# Tuning an antibody against a nucleotidyl transferase domain

The surface covered by this antibody Fv was mostly helical. Its heavy chain lay against the target's N-terminal helix and a C-terminal loop, while its light chain met a second helical stretch bearing exposed glutamates. The target was a polymerase nucleotidyl transferase domain-containing protein from Candidatus Glassbacteria.

Target sequence: MDNRIKRVLAELKVKLTQQYGARLQGVYLFGSYARNEADEESDVDILVVLDRVESYSEAINRSSEAISEISLKYGLTISRVFSTDKQWREDPTLFFLNVREEAIPV

Starting antibody: VH: EVKLEESGGGLVQPGGSMKLSCVASGFTLKEYGANWVRQSPEKGLDWVAEILSFNDEAVTHYAESVKGRFTISRDDSKNSVYLQMNNLRPEDTGIYYCTPGYYYFDYWGQGTLVTVSA VL: DVVMTQTPLSLPVSLGDQASISCRSSQSLLNSNGYNFLHWFLQKPGQSPKLLIYKASNRASGVPERFSGSGSGTDFTLKISRVEAEDLGVYFCSQDMYEHTTFGGGTKLEIK

Computed backbone of the complex, before any changes:
Amino acid sequence: MDNRIKRVLAELKVKLTQQYGARLQGVYLFGSYARNEADEESDVDILVVLDRVESYSEAINRSSEAISEISLKYGLTISRVFSTDKQWREDPTLFFLNVREEAIPV
Amino acid sequence: EVKLEESGGGLVQPGGSMKLSCVASGFTLKEYGANWVRQSPEKGLDWVAEILSFNDEAVTHYAESVKGRFTISRDDSKNSVYLQMNNLRPEDTGIYYCTPGYYYFDYWGQGTLVTVSA
Amino acid sequence: DVVMTQTPLSLPVSLGDQASISCRSSQSLLNSNGYNFLHWFLQKPGQSPKLLIYKASNRASGVPERFSGSGSGTDFTLKISRVEAEDLGVYFCSQDMYEHTTFGGGTKLEIK
Repeated sequence: MDNRIKRVLAELKVKLTQQYGARLQGVYLFGSYARNEADEESDVDILVVLDRVESYSEAINRSSEAISEISLKYGLTISRVFSTDKQWREDPTLFFLNVREEAIPV
Repeated sequence: EVKLEESGGGLVQPGGSMKLSCVASGFTLKEYGANWVRQSPEKGLDWVAEILSFNDEAVTHYAESVKGRFTISRDDSKNSVYLQMNNLRPEDTGIYYCTPGYYYFDYWGQGTLVTVSA
Repeated sequence: DVVMTQTPLSLPVSLGDQASISCRSSQSLLNSNGYNFLHWFLQKPGQSPKLLIYKASNRASGVPERFSGSGSGTDFTLKISRVEAEDLGVYFCSQDMYEHTTFGGGTKLEIK
């Protein structure tokens, strides 16, 4: 994986840690960047694992400043998905099965 | 209480080496990262280096003026960050501050003075 | 690199005066969400810099209401409504919107 993308994700994780504090259980890269198949138009896909997700729209809104800052700073599109730790570990849907197989911890 | 304490500065000749240390408390350097920022009368405040984490590995970035000569590192067990400075030049003279890696630089240590002079 | 230009370099005042410090950036600091990534610091004599204002207009914790920041894009202003002795020192602006954080050259607030 490109060192530039590692820096981008490391900086993003710091900002997400600031926004969510102890609620943040993990950040994972998935999708084309994780498979080393990305091109210039590919989104950077991340899974943000929280202790709980009581409102998906609140989770989105709380991270928007951090996502926008990094997206603008590095000229990248960042797509985010939220889940609980239980979903991350145990959810049997095709999405989570695929993400668990390819995800790279950030 | 967030606190950062720098040490290791002193007088060194051009071409010499020096290692700075910074000990943090009140937050985890591994989670939040760290920066070195320096200050001189001639150049003012000048960002030097950052260290962050990706998958428990250090991710580092340097100002162009120090790239190849300076190395930032950390010891997670001591919650400390270091700056190894090699091939020092007179323009590296200044007070070196350690700051957390999150934006705004809202906490600074007291600084440690590095003087590079013949 | 984004160049940050502060004026004036030195600002002599009497206690109780209003003070105004300008910071100009070579590139816009306004992001698509409407935030300006411009910050102000005060360095008192013998001390390290301390955050005063973040994102152009937000006072950091413990900063008195006599400090206010304004501006957008490339032009920013820090105002002190009534200068007190504890406000003396050097004021710096900074930007962290682009890859390389850069700082202004500083404005020294001092007694006439």

All structures and outcomes were computed, not measured, with each effect resting on a prediction model's assessment of the interface. Each design was made from the best one so far, called the baseline, and compared with it. The prefixes H: and L: mark the heavy and light chains, and unprefixed residues belong to the target. Numbering is sequential along each chain.

## Design 1

L:p.Asn31Thr/L:p.Tyr35Asn altered CDR-L1, where L:Asn31 rested against Leu72 and L:Tyr35 grazed Glu65. Predicted affinity rose, and this design became the baseline. Both replacements kept much the same contacts, which left the gain unexplained.

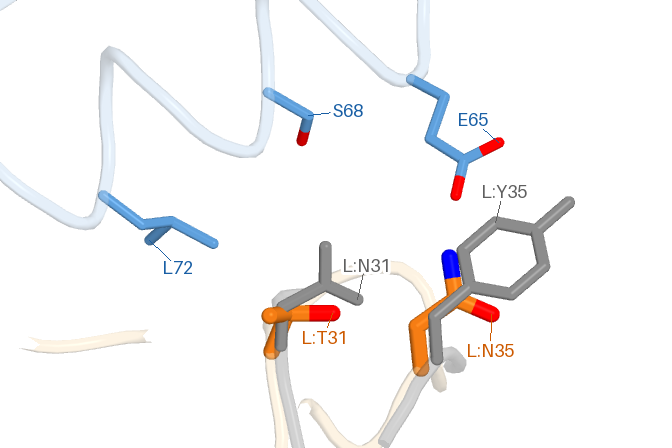
L:p.Asn31Thr/L:p.Tyr35Asn near Glu65, Ser68 and Leu72, with old side chains in gray, new ones in orange and target residues in blue. In every panel, a dashed line is a polar contact in that particular model; only those that persist from model to model count as bonds in the text.

## Design 2

H:p.Tyr103Leu/L:p.Glu99Gln replaced a CDR-H3 tyrosine lying against Lys15 and a CDR-L3 glutamate whose backbone hydrogen-bonded to Arg7. The pair was predicted to bind more weakly and was dropped. H:Leu103 only brushed Lys15 and Glu69, and L:Gln99 lacked the hydrogen bond, so either site could have contributed.

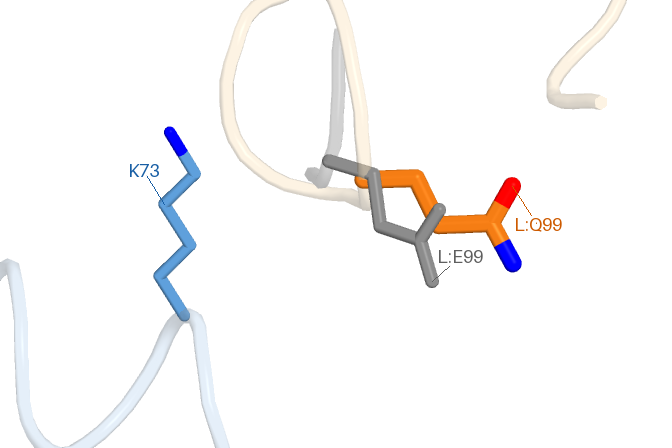
L:p.Glu99Gln beside Lys73.

## Design 3

In H:p.Leu52Val/H:p.Tyr103Arg, the CDR-H2 leucine covering Ala10 and Glu11 was shortened, and the tyrosine on Lys15 became arginine. The design underperformed in silico. H:Val52 held only Ala10, and H:Arg103 found no stable partner. Valine probably lacked reach, while arginine may have been ill suited to a site beside a lysine.

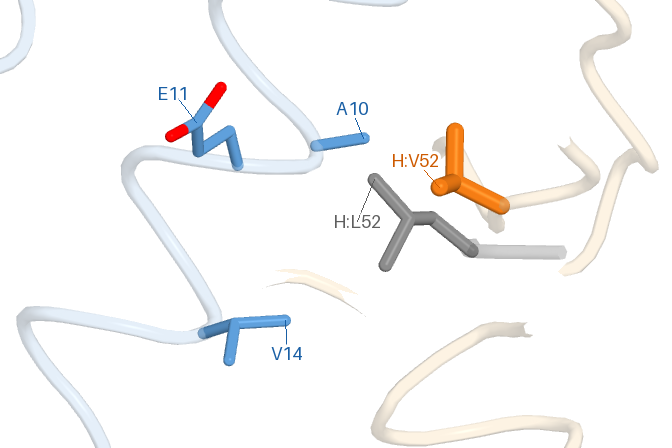
H:p.Leu52Val with Ala10, Glu11 and Val14.

## Design 4

H:p.Phe54Leu/H:p.Tyr104Trp changed two aromatic residues. H:Phe54 of CDR-H2 nestled among Met1, Lys6, Leu9, Ile104 and Val106, whereas H:Tyr104 of CDR-H3 skimmed Glu69. Predicted affinity fell sharply. The antibody could no longer be placed reliably, so any explanation was tentative: leucine may have underfilled the largely hydrophobic patch, or tryptophan crowded its surroundings.

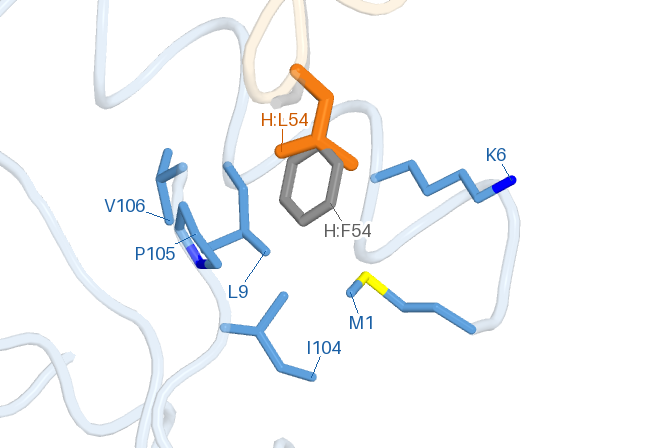
H:p.Phe54Leu among Met1, Lys6, Leu9, Ile104 and Val106.

## Design 5

H:p.Tyr32Leu/L:p.Met97Ala removed a CDR-H1 ring resting on Thr17 and Gln18 and trimmed a CDR-L3 methionine that grazed Lys73. The result was predicted to bind more tightly and became the baseline.

Both new side chains touched the target only lightly. H:Val59 gained contact with Lys6, while Arg7 lost its salt bridge to H:Glu50 and its hydrogen bond to L:Glu99. Smaller residues may have let the loops settle better, though the contacts offered no clear explanation.

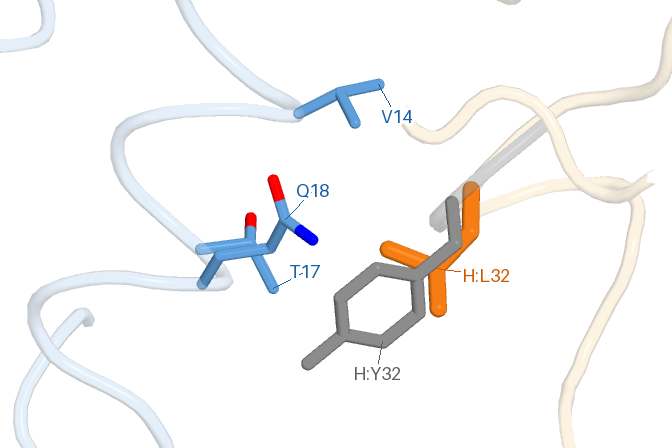
H:p.Tyr32Leu near Val14, Thr17 and Gln18.

## Design 6

L:p.Leu30Tyr/L:p.Phe37Ala changed CDR-L1 residues that brushed Leu72 and leaned on Glu69, respectively. Predicted affinity was about the same, and the baseline stood. L:Tyr30 remained peripheral and L:Ala37 lost touch with the target, but H:Glu57 met Lys6 and L:Ser32 hydrogen-bonded to Ser68. These additions may have offset the missing ring, or the ring may have mattered little.

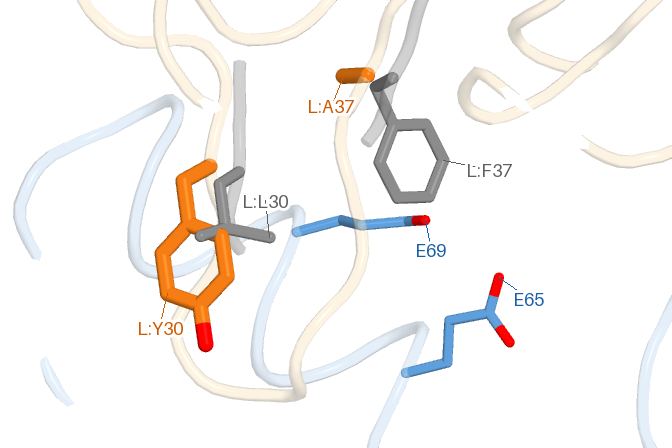
L:p.Leu30Tyr/L:p.Phe37Ala with Glu65 and Glu69.

## Design 7

H:p.Phe54Ser/H:p.Tyr103Leu replaced the ring in the hydrophobic patch and a tyrosine that now lay against Glu11. A large predicted loss followed, with no trustworthy model of the complex. Small, polar serine was probably a poor substitute among nonpolar side chains, although the second mutation had also appeared in the loss of design 2.

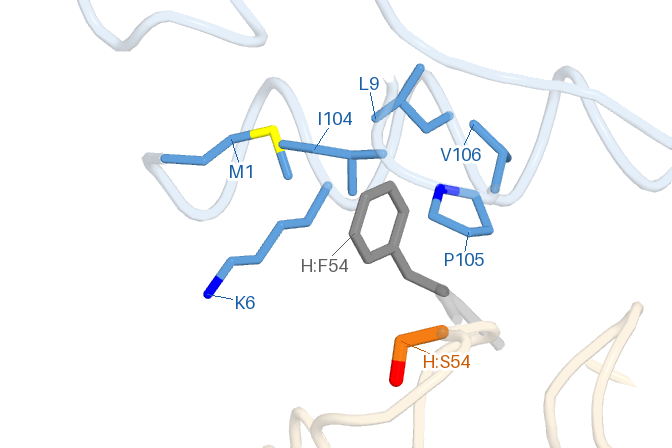
H:p.Phe54Ser among Met1, Lys6, Leu9, Ile104 and Val106.

## Design 8

H:p.Ser53Arg/H:p.Tyr102Ser enlarged a CDR-H2 serine just touching Ala10 and removed a CDR-H3 ring from Gln18. The pair was roughly neutral in silico and was not kept. H:Arg53 approached the similarly charged Lys13, and H:Ser102 scarcely reached Gln18. Both changes looked unfavorable, so the contacts did not account for this tolerance.

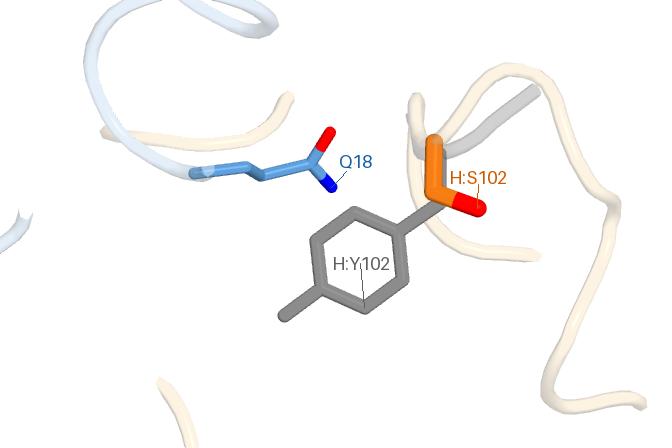
H:p.Tyr102Ser beside Gln18.

## Design 9

H:p.Gly101Leu/L:p.Phe37Leu put leucines in place of a CDR-H3 glycine without a stable target contact and the phenylalanine on Glu69. This design outperformed the baseline in silico and replaced it.

L:Leu37 preserved the Glu69 contact, L:Tyr98 settled against Leu72, and H:Leu101 still had no lasting partner on the target. The benefit may have been indirect, through loop shape or a closer light-chain fit, and neither mutation could be credited alone.

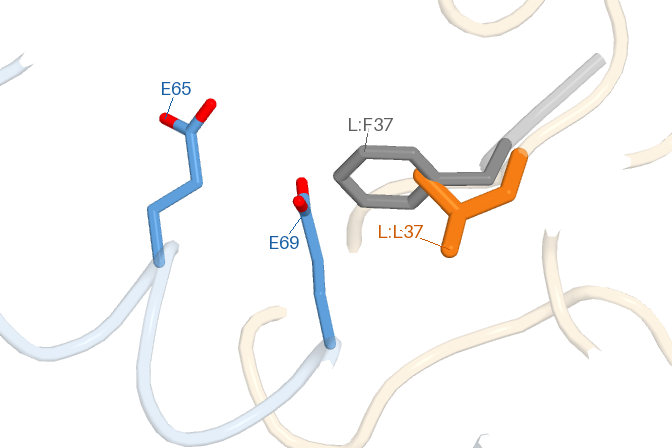
L:p.Phe37Leu near Glu65 and Glu69.

## Design 10

H:p.Ser53Thr/L:p.Ser32Phe enlarged serines in CDR-H2 and CDR-L1 that lightly touched Ala10 and Ser68, respectively. Predicted affinity held about level, leaving the baseline in place. H:Thr53 stayed marginal, whereas L:Phe32 spread across Ile67, Ser68 and Ser71. Covering more surface was apparently not enough.

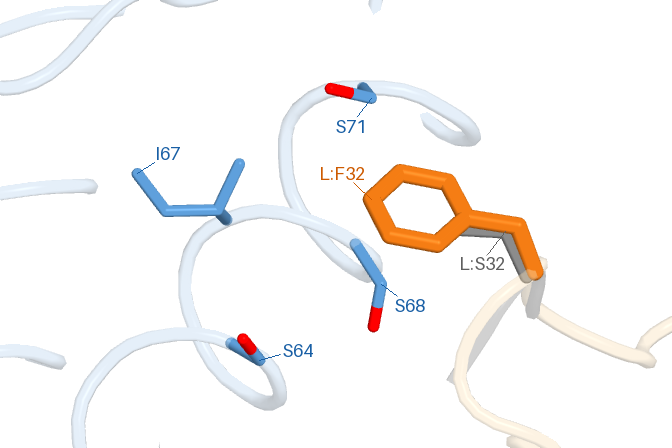
L:p.Ser32Phe with Ser64, Ile67, Ser68 and Ser71.

## Design 11

H:p.Leu32Pro/L:p.Lys55Gly replaced a leucine grazing Val14 and the CDR-L2 lysine that formed salt bridges with Glu65 and Glu69. The mutations were expected to reduce affinity. H:Pro32 still skimmed Val14, but the bridges vanished, as did CDR-H2 contacts with Ile104 and Pro105. Lost charge pairing was a plausible cause, though proline and glycine can also alter loop shape.

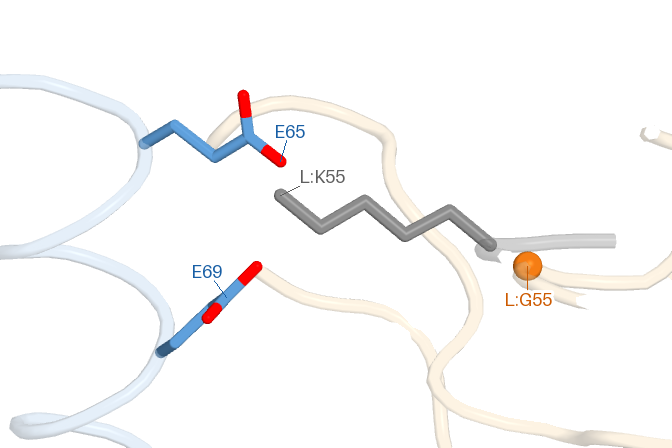
L:p.Lys55Gly opposite Glu65 and Glu69.

## Design 12

Before H:p.Tyr104Lys/L:p.Ala97Leu, the tyrosine rested on Gln18 and the alanine shared a backbone-to-backbone hydrogen bond with Lys73. The new design was predicted to bind far more weakly.

H:Lys104 hardly reached Gln18, and L:Leu97 traded the hydrogen bond for contact with Leu72. CDR-L1 gained hydrogen bonds but lost packing against Ser64, Ser68 and Glu69. The bulkier leucine may have displaced the light chain, compounding the removal of the tyrosine ring.

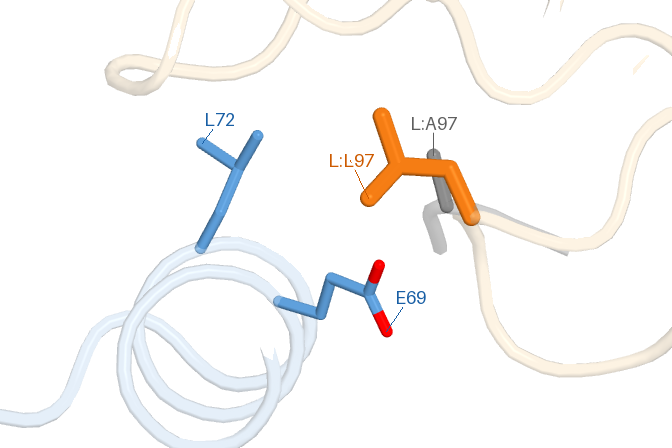
L:p.Ala97Leu near Glu69 and Leu72.

## Design 13

H:p.Tyr104Leu/L:p.Thr31Gln exchanged the same tyrosine on Gln18 and lengthened the threonine lying against Ser68 and Glu69. Predicted affinity fell. H:Leu104 made no lasting contact, L:Gln31 shifted to Leu72, and L:Asn33 came away from Ser64 and Glu65. The missing ring, a poorer fit of glutamine against the helix, or both could have been responsible.

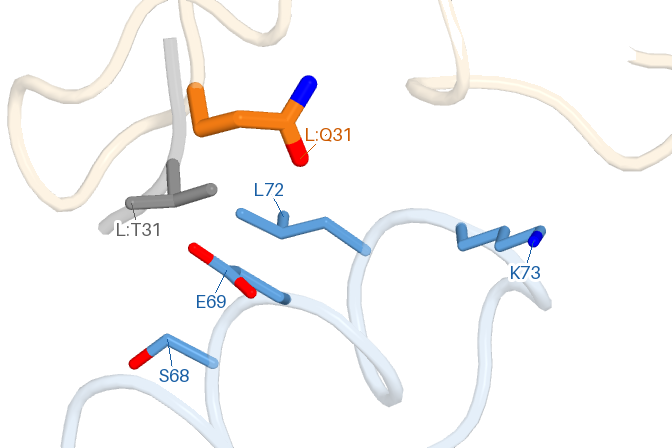
L:p.Thr31Gln with Ser68, Glu69, Leu72 and Lys73.

## Design 14

L:p.Ser32Lys/L:p.Tyr98Phe added charge where serine brushed Ser68 and took the hydroxyl off the CDR-L3 ring on Leu72. The outcome was a predicted loss. Both positions kept their contacts, and Arg7 even regained bonds to H:Glu50 and the L:Glu99 backbone, so the cause remained unclear.

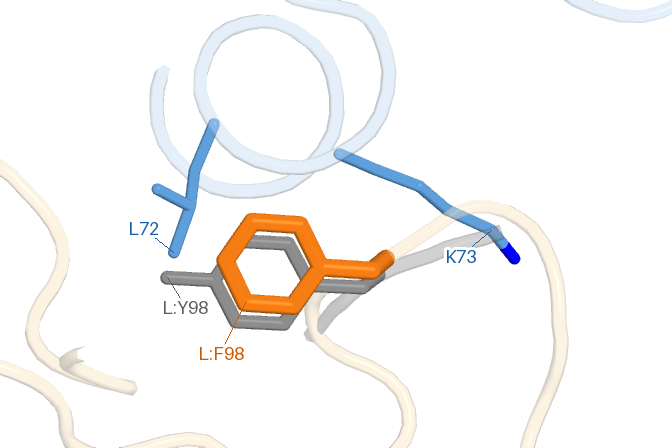
L:p.Tyr98Phe beside Leu72 and Lys73.

## Design 15

H:p.Leu52Gln/L:p.Leu37Lys replaced one leucine covering Ala10 and Glu11 and another against Glu69. Predicted affinity fell steeply, and no dependable binding arrangement emerged. Although lysine can pair with glutamate, burying polar or charged groups means stripping away their water, a cost that may have applied at either site.

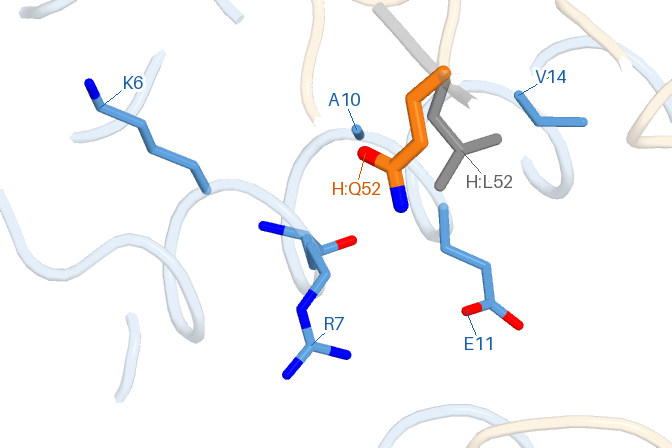
H:p.Leu52Gln laid onto the baseline's pose, with Lys6, Arg7, Ala10, Glu11 and Val14.

## Design 16

H:p.Phe54Tyr/L:p.Asn35Leu added a hydroxyl to the ring in the hydrophobic patch and replaced an asparagine skimming Glu65 and Glu69. The combination underperformed in silico. H:Tyr54 stayed in the patch but lost Ile104, and L:Leu35 pressed on both glutamates while L:Asn33 lost Glu65. Polarity may have been mismatched at either site, with a hydroxyl among hydrocarbons and a hydrocarbon among charges.

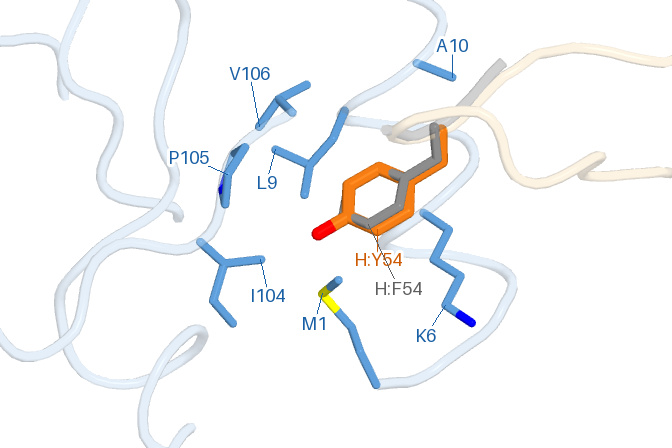
H:p.Phe54Tyr among Met1, Lys6, Leu9, Ile104 and Val106.

## Design 17

H:p.Leu52Asn/H:p.Phe54Tyr paired the same change in the hydrophobic patch with a polar replacement for the leucine on Ala10 and Glu11. It was expected to reduce affinity greatly. H:Asn52 retained only Ala10, H:Tyr54 again missed Ile104, and H:Asn55 left Pro105. The larger drop than in design 16 suggested a role for H:Leu52, though the comparison did not isolate it.

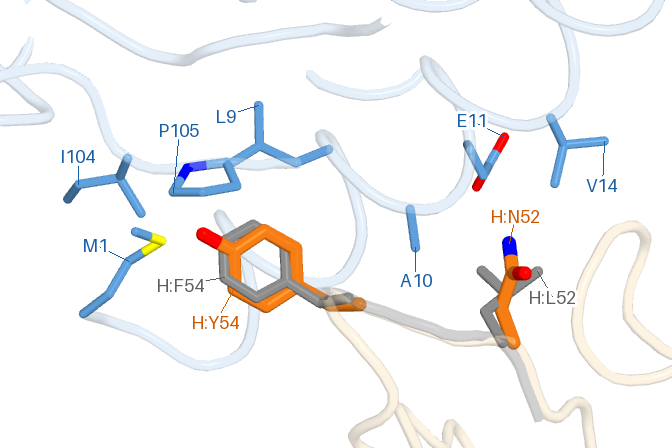
H:p.Leu52Asn/H:p.Phe54Tyr with Met1, Leu9, Ala10, Glu11 and Ile104.

## Design 18

L:p.Glu99Trp/L:p.His100Pro altered neighbors in CDR-L3. The glutamate formed salt bridges with Arg4 and Arg7 and leaned on Tyr74, while the histidine had no persistent target contact. The design was predicted to bind more weakly.

L:Trp99 lay against Lys73 and Tyr74, with a main-chain hydrogen bond to Lys73, and L:Pro100 remained unengaged. CDR-H2 contacts also shifted, losing Ala10 and Ile104. The new interactions probably failed to repay the glutamate's lost salt bridges, although proline may also have strained the loop.

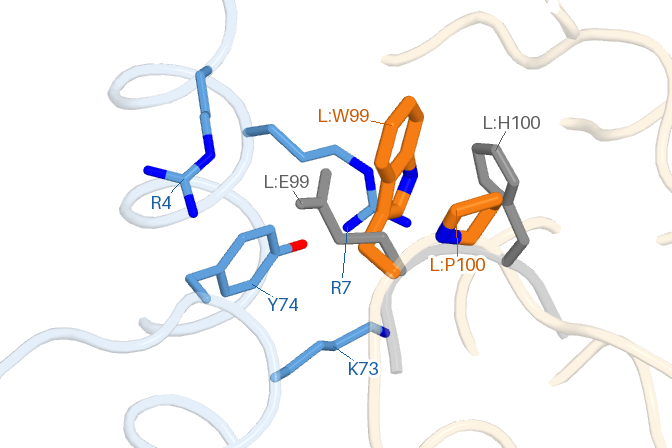
L:p.Glu99Trp/L:p.His100Pro near Arg4, Arg7, Lys73 and Tyr74.

## The final antibody

Design 9 was the best overall, with a large predicted gain over the start. It carried H:p.Tyr32Leu/H:p.Gly101Leu and L:p.Asn31Thr/L:p.Tyr35Asn/L:p.Phe37Leu/L:p.Met97Ala, accumulated through designs 1, 5 and 9, and its interface was modelled with confidence.

Final sequence: VH: EVKLEESGGGLVQPGGSMKLSCVASGFTLKELGANWVRQSPEKGLDWVAEILSFNDEAVTHYAESVKGRFTISRDDSKNSVYLQMNNLRPEDTGIYYCTPLYYYFDYWGQGTLVTVSA VL: DVVMTQTPLSLPVSLGDQASISCRSSQSLLTSNGNNLLHWFLQKPGQSPKLLIYKASNRASGVPERFSGSGSGTDFTLKISRVEAEDLGVYFCSQDAYEHTTFGGGTKLEIK

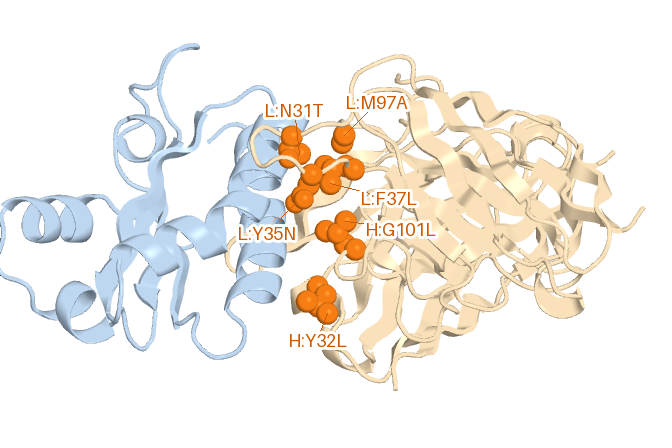
The whole final complex, with the target in pale blue, the antibody in pale orange and side chains that differ from the start as orange spheres.

## What this target wants from a binder

Because mutations came in pairs, preferences at single positions remained inferences. On the heavy chain, the predictions favored hydrophobic anchors: H:Phe54 in the patch formed by Met1, Lys6, Leu9, Ile104 and Val106, and H:Leu52 across Ala10 and Glu11. They also favored keeping the aromatic H:Tyr104, beside Gln18, and its neighbor H:Tyr103.

On the light chain, they favored compact residues along the helix from Ser64 to Tyr74: L:Thr31 against Ser68 and Glu69, polar L:Asn35 near the glutamates, L:Leu37 on Glu69, and a small L:Ala97 with its backbone bonded to Lys73. Complementary charges completed the interface, with L:Lys55 facing Glu65 and Glu69, and L:Glu99 facing Arg4 and Arg7.

The predictions argued against smaller or more polar heavy-chain anchors, bulk in place of L:Ala97, and removal of those light-chain charges. Extra contacts alone were a poor guide: the design with L:Phe32 brought no predicted gain, and the salt bridge from H:Glu50 to Arg7 returned in several designs with lower predicted affinity while being absent from the best.